# A nanobody against YycF, mutation by mutation

The target is the transcriptional regulatory protein YycF from Paracoccus, possibly a single domain of it.

Target sequence: MLDILMIEDEPNIAEAVRFILSREGWQVALHGDGLGGIEAIRGAKPRLVILDVMLPHRSGTEILAELRGDHDPSLAATPVLMLTARGQAGLEMPQADAVLAKPFANNDLRAMVRRMLV

Starting nanobody: QVQLQESGGGLEQPGGSLRLSCATSGVISELLSVGWYRQAPGKQRELVATFLGGGKPKYADFVEGRFTISRDNAKNTVYLQMNGLRPEDTAVYYCHAQEELRPPTIYINYWGQGTQVTVSS

This is the structural model for those sequences.
């Protein structure tokens, strides 16, 4: 069973996050584009999605909206941690379970993921 | 950590009224936002009304002055007074709160289980 699917188009960020989280014993998969994001979530059925807002082709907020509108209630309820740039983004993403603003500390990332996978 | 419990939903006639309540386990004045969303069958969840910080409430355009959000900080309870109900108001109404856990970096969204509002045609 996959613990975490991360949707992030910057490969250095995605690999760094996978490294940090995998050391906690979690299984982490990566999807590197906004295109195909909802299909990746449907296929992997992860316990948690880490979703960057700023993605090419299809934004994280669009993917989140598609997820929450999914006909499968358990999939639609998948915990989502949104990654966003500094600013008002937290107030604009109520359908995410949590929001983590960039730049973030490794300890904040680990703590949030641990909280959300309980 | 914040738990939200809605009550007050039910069946009403067009033009009728309902008052929804949301009891919170958190201190309302310490939340970044607290308010109401709704979700009709087959539709996306949408904002109805919310308090942002300690400021004035914000309402969705479709409210058209028919609904009023209020709060009682001493009881940690938020209310939605719904007047002039229409069949298109039929939805599950959710209490929502946002906590700023570690400013400016970490924000948590909390949802209640929802309360059904049905307006007959």
């Amino acid at each position: 069973m996959l613990d975490i699917l991360m949707i992030e188009d910057e490969p250095n960020i995605a690999e760094a996050v996978r490294f940090i989280l995998s050391r906690e014993g979690w299984q982490v998969a990566l999807h590197g584009d906004g295109l195909g994001g909802i299909e990746a979530i449907r296929g992997a059925k992860p316990r948690l999605v880490i979703l960057d807002v700023m993605l090419p082709h299809r934004s994280g907020t669009e993917i989140l909206a598609e997820l929450r509108g999914d006909h499968d209630p358990s999939l639609a309820a998948t915990p989502v941690l949104m990654l966003t740039a500094r600013g008002q983004a937290g107030l604009e993403m109520p359908q995410a379970d949590a929001v983590l603003a960039k730049p973030f500390a490794n300890n904040d990332l680990r703590a949030m993921v641990r909280r959300m996978l309980v | 950590q914040v738990q939200l419990q809605e009550s007050g939903g039910g069946l009403e006639q067009p033009g009728g009224s309902l008052r929804l309540s949301c009891a919170t386990s958190g201190v309302i004045s310490e939340l970044l936002s607290v308010g109401w969303y709704r979700q009709a069958p087959g539709k996306q969840r949408e904002l109805v009304a919310t308090f942002l910080g300690g400021g004035k409430p914000k309402y969705a355009d479709f409210v058209e002055g028919r609904f009023t959000i209020s709060r009682d900080n001493a009881k940690n309870t938020v209310y939605l007074q719904m007047n002039g109900l229409r069949p298109e108001d039929t939805a599950v109404y959710y209490c929502h709160a946002q906590e700023e856990l570690r400013p400016p970096t970490i924000y948590i969204n909390y949802w209640g289980q929802g309360t059904q509002v049905t307006v007959s045609s």

Numbering is sequential along each chain. Every structure and binding change here comes from a computational model's assessment of predicted interfaces, with nothing measured.

The starting design sits on the target mainly through CDR3. Binder T105, Y107 and N109 form backbone hydrogen bonds with target A101, V99 and D97, running alongside a strand. On a target helix, binder R102 makes a salt bridge with D108, I106 and I108 lean on M112, and Y110 hydrogen-bonds to R115. Binder Y37, H96 and W111 gather around target P94.

## T105R and I106P

With T105R and I106P in CDR3, the variant is predicted to bind far worse than the start and is dropped. No reliable pose emerges. Binder T105 originally pairs with target A101, and I106 rests against target L100, D108 and M112. Proline lacks a backbone NH and suits strands poorly, making it a suspect, although this pair cannot apportion blame.

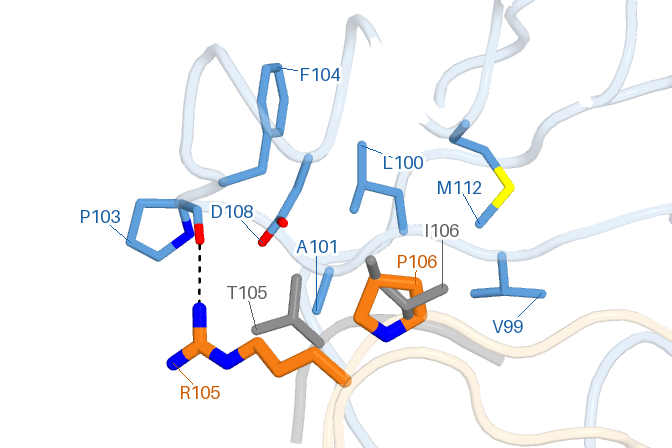
T105R and I106P near target L100, A101, D108 and M112, with old side chains gray, new ones orange and target residues blue. Only one of the repeated predictions is pictured each time, with dashes for its possible hydrogen bonds; the text follows the consensus of the predictions, so the two can differ.

## R102N

R102N is predicted to be neutral, so the starting design stays. The CDR3 salt bridge to target D108 becomes a hydrogen bond, and binder T105 loses contact with target L100. An uncharged polar partner apparently serves this aspartate about as well.

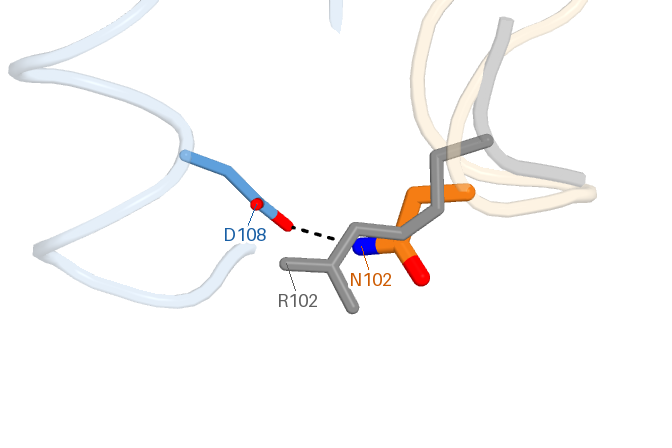
R102N beside target D108.

## I108K

The CDR3 mutation I108K scores far below the start and is discarded. Isoleucine lies against target M112, whereas the lysine variant has no dependable placement. A positive charge probably fits badly between that methionine and the nearby target R115.

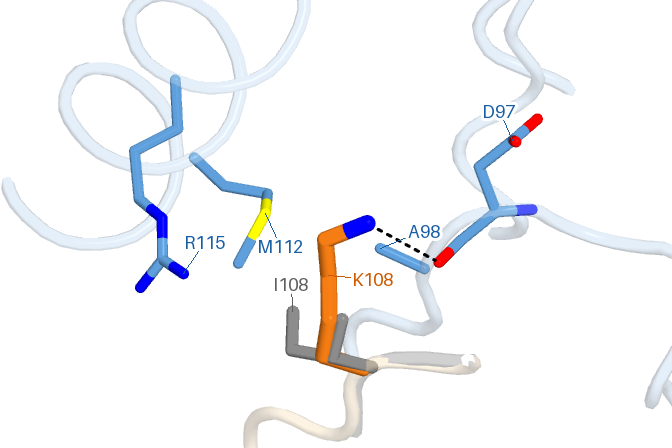
I108K among target D97, A98, M112 and R115.

## H96P and Y107H

Together, H96P and Y107H are predicted to be strongly deleterious, and neither is kept. The model cannot settle on a complex. Binder H96 normally meets target P94, while Y107 covers target G90 and V99. Proline could distort the base of CDR3, and histidine offers a smaller, more polar ring; either might be responsible.

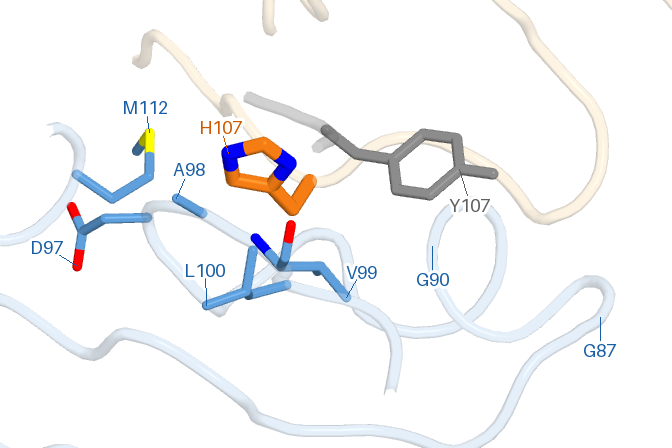
Y107H near target G90 and V99, with the variant laid onto the earlier design's pose.

## L32M

L32M, in CDR1, scores level with the start and is not adopted. Leucine has no consistent target contact here, and methionine only grazes target G90. Exchanging hydrophobic residues at this edge seems to matter little.

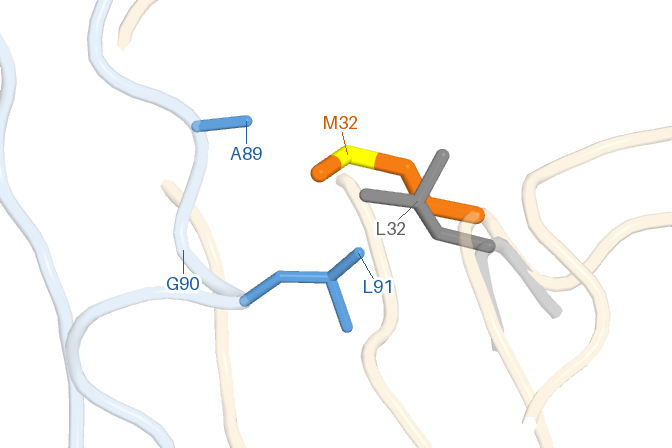
L32M near target A89, G90 and L91.

## Y107F

Y107F is predicted to bind about as well as the start, which remains the running best. This CDR3 position loses its contact with target G90 but retains both packing and backbone pairing with target V99. The tyrosine hydroxyl therefore looks dispensable.

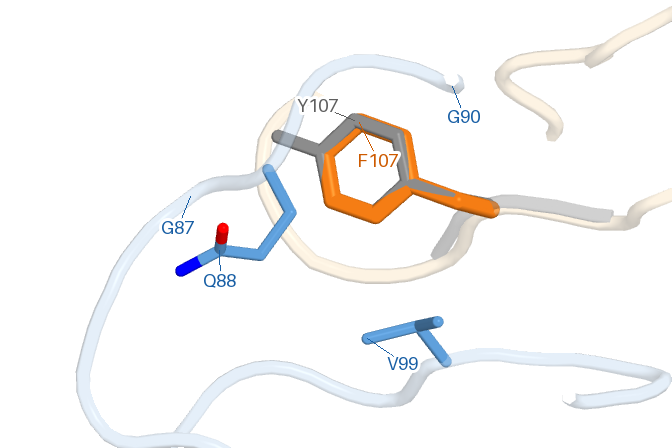
Y107F beside target G90 and V99.

## Q98N and P104G

Combining Q98N and P104G in CDR3 gives a variant predicted to bind better, and it becomes the running best. Binder Q98 hydrogen-bonds to the backbone of target G90; the shorter asparagine instead nestles against target L91. Position 104 only brushes target R86 and A101 before and after, while binder T105 loses target L100. The new packing or a more flexible loop could help, but their effects are not separated.

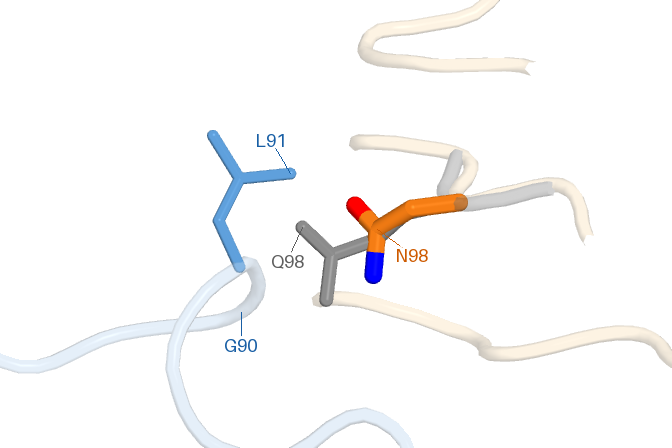
Q98N beside target G90 and L91.

## L101I and Y107L

The CDR3 pair L101I and Y107L scores below the running best and is set aside. Binder position 101 loses a faint contact with target R115. Leucine at 107 preserves the contacts with target G90 and V99, including the backbone bond. These contacts hardly explain the decline, though a flat ring may cover the strand better.

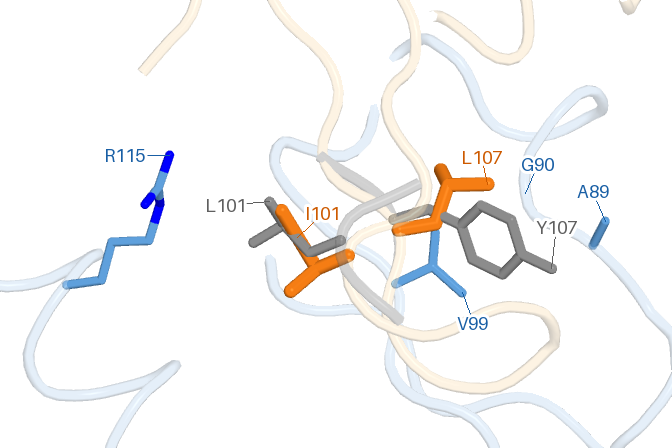
Y107L and L101I near target G90, V99 and R115.

## I108D and Y110R

Introducing I108D and Y110R into CDR3 is predicted to weaken binding greatly, and both are rejected. No credible pose remains. Aspartate puts a charge where isoleucine meets target M112, and arginine replaces the hydrogen-bonding partner of target R115 with a like charge. Both are plausible liabilities.

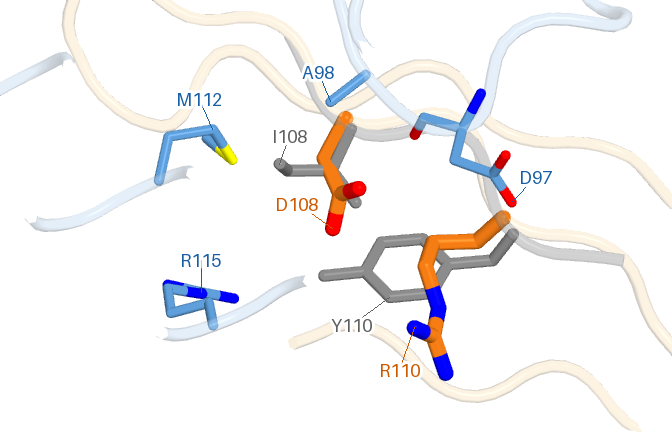
I108D and Y110R near target M112 and R115.

## S33T and Y110F

S33T in CDR1 with Y110F in CDR3 is predicted to be neutral, leaving the running best unchanged. Phenylalanine gives up the hydrogen bond to target R115 and only skims it. Binder position 33 loses a marginal contact with target L91, and binder L32 also parts from that leucine. The bond to R115 appears inessential, at least with a ring still present.

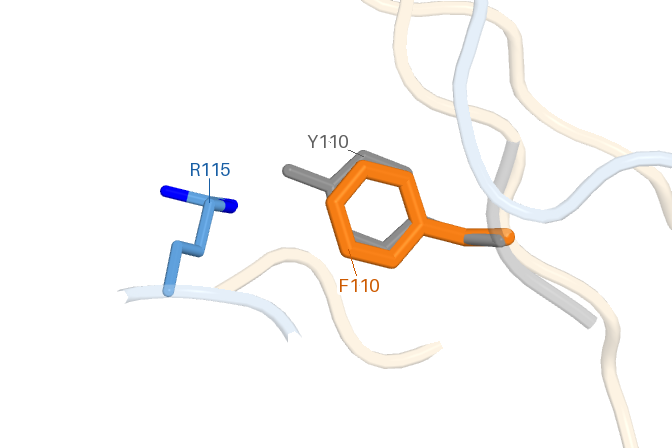
Y110F beside target R115.

## R102P

R102P scores far below the running best and goes no further. The salt bridge to target D108 disappears, with no steady contact replacing it. Since asparagine was tolerated earlier, lost charge alone is an unlikely explanation. Proline cannot donate a hydrogen bond and may also bend CDR3 unfavorably.

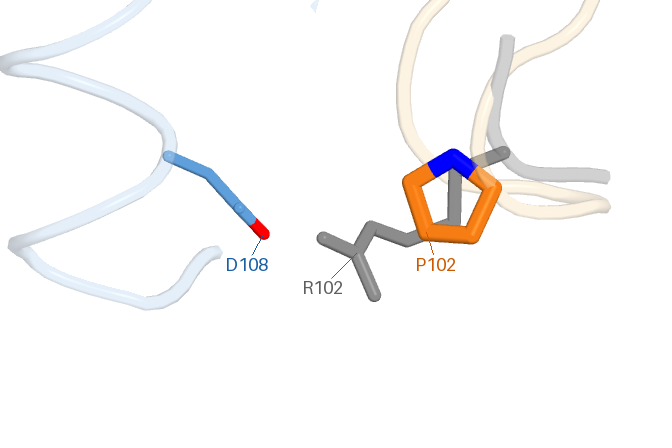
R102P near target D108.

## N109H

Predicted binding is much worse with N109H, so asparagine stays at this CDR3 position. It hydrogen-bonds to the backbone of target M93 and A96. Histidine keeps M93 and the pairing with target D97, but trades A96 for G90, while binder N98 shifts from target L91 to G90. The compact amide probably fits this loop in a way the ring cannot.

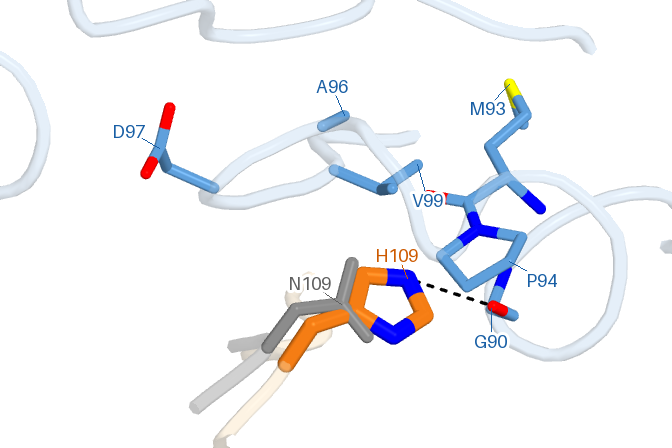
N109H among target G90, M93, P94, A96 and D97.

## R102M and N109Y

R102M with N109Y is predicted to be severely deleterious and is abandoned. The variant finds no trustworthy binding position. Methionine cannot reproduce the salt bridge to target D108, and tyrosine is bulky for the loop around target M93 and A96. The histidine result casts suspicion on binder position 109, without clearing 102.

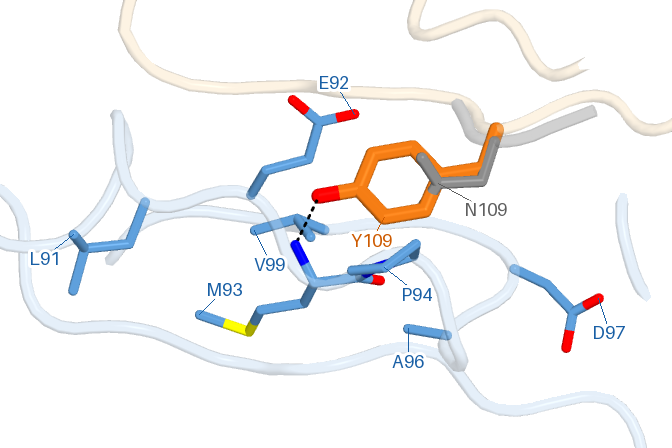
N109Y near target M93, P94, A96 and D97.

## L101M and Y110N

A variant carrying L101M and Y110N in CDR3 scores far below the running best, which stands. Methionine, like leucine, just brushes target R115, but asparagine at 110 loses the hydrogen bond and any stable contact. Binder N98 leaves target L91, while R102 gains packing against target D108. Given the tolerance for phenylalanine, losing the ring may matter, though L101M could contribute.

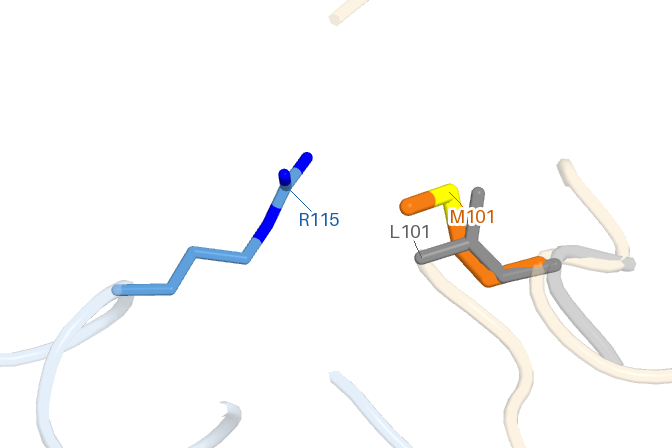
L101M beside target R115.

## I108V

I108V is predicted to be beneficial and joins Q98N and P104G in the running best. Isoleucine presses on target M112; valine makes only light contact with target D97, A98, M112 and R115. The contacts do not account for the gain. Valine does remain hydrophobic and well suited to a strand, and may let CDR3 settle more comfortably.

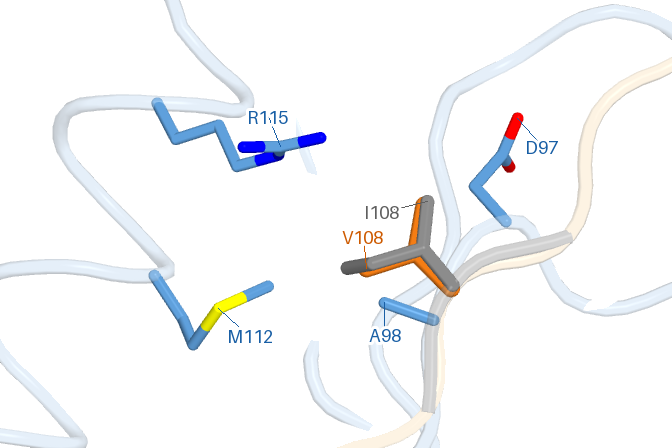
I108V among target D97, A98, M112 and R115.

## R102K and T105R

With R102K and T105R added, the design is predicted to bind better again, and both mutations are carried forward. Lysine preserves the packing and salt bridge with target D108. Arginine at 105 keeps the backbone pairing with target A101 and adds a hydrogen bond to the backbone of target P103. That bond may help, although neither mutation is tested alone. The result also points toward I106P as the problem in the first variant.

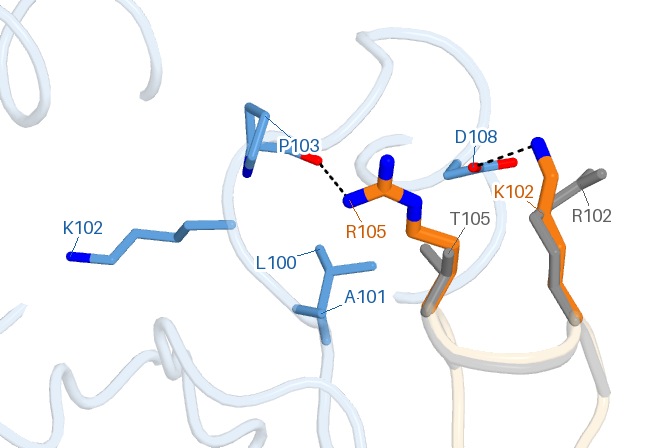
T105R and R102K near target A101, P103 and D108.

## N109R

N109R is predicted to bind far worse than the running best and is not retained. Arginine keeps the backbone bonds to target M93, A96 and D97 and adds G90 and E92, and a few neighboring contacts also form. However, this position and binder H96 lose target P94, binder W111 loses its hydrogen bond there, and binder N98 leaves target L91. The long side chain seems to win bonds by disturbing its surroundings.

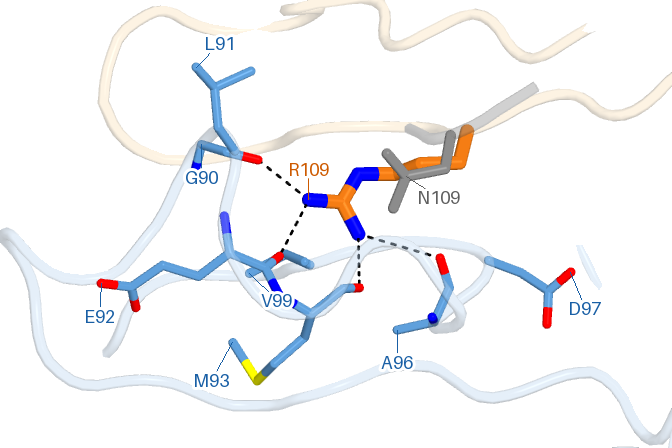
N109R among target G90, E92, M93, A96 and D97.

## G104Y and I106L

The CDR3 mutations G104Y and I106L score far below the running best and are left behind. Tyrosine reaches target D108, which glycine does not, while leucine keeps target L100 and M112 but loses D108. Binder K102 forfeits its salt bridge, and binder R105 its bond to target P103. Added bulk or altered branching may displace the loop tip.

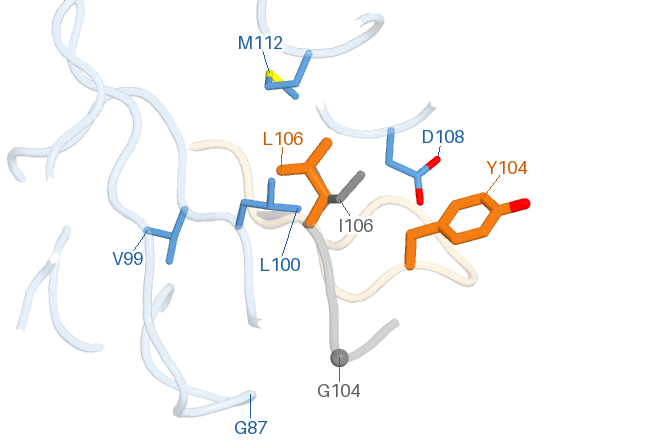
I106L and G104Y near target L100, D108 and M112.

## S33R and V108W

S33R with V108W is predicted to leave binding about the same, so the running best is retained. Tryptophan turns valine's light contacts into packing against target A98, M112, R115 and M116. Binder position 33 still only grazes target L91; binder L32 loses L91, and binder Y107 gains target A89. A large hydrophobic group apparently fits at 108, but brings no net benefit in this pair.

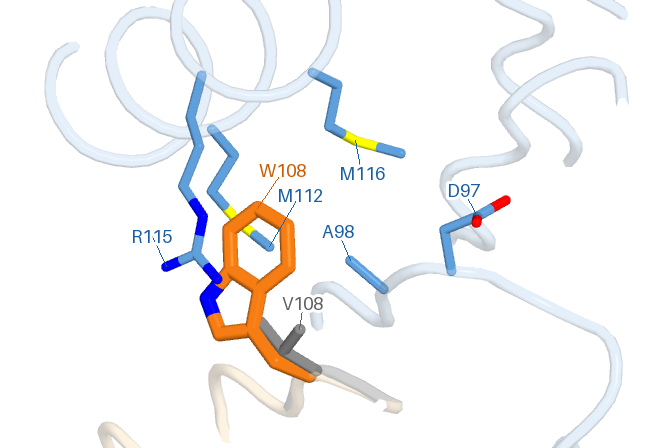
V108W among target A98, M112, R115 and M116.

## The resulting design

The best design overall carries Q98N, R102K, P104G, T105R and I108V, all in CDR3. It is predicted to bind far better than the start, with moderate confidence in the modelled interface.

Final sequence: QVQLQESGGGLEQPGGSLRLSCATSGVISELLSVGWYRQAPGKQRELVATFLGGGKPKYADFVEGRFTISRDNAKNTVYLQMNGLRPEDTAVYYCHANEELKPGRIYVNYWGQGTQVTVSS

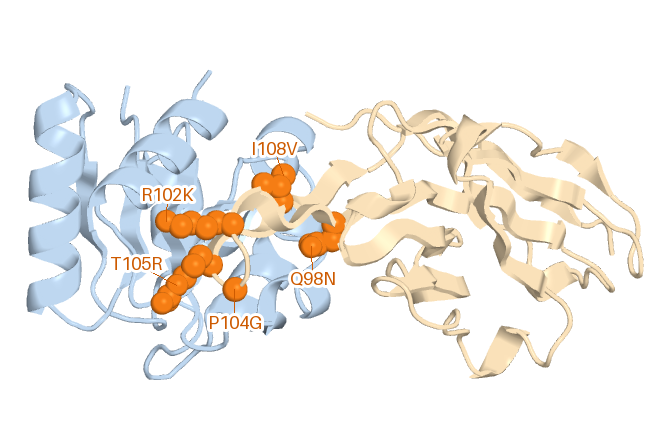
The whole final complex, with the target pale blue, the binder pale orange and side chains that differ from the start as orange spheres.

## What this target wants

The predictions favor a CDR3 whose positions 105, 107 and 109 pair through their backbone with target A101, V99 and D97. Asparagine is preferred at binder 109, bonding to the loop around target P94 while Y37, H96 and W111 enclose that proline. Every larger replacement tried there fares poorly, even with extra hydrogen bonds.

Facing target L100 and M112, the predictions favor isoleucine at binder 106 and an uncharged, hydrophobic residue at 108, where valine does best. Aromatic rings appear to suit binder 107 and 110, with their hydroxyls optional. Target D108 seems to want a hydrogen-bond donor at binder 102, charged or not. Asparagine at 98 with glycine at 104, and lysine at 102 with arginine at 105, are supported as pairs. The CDR1 changes tried show little effect.

The predictions argue for avoiding charge at binder 108, extra bulk at 109 and new prolines in CDR3, and for judging any added contact by what it displaces nearby.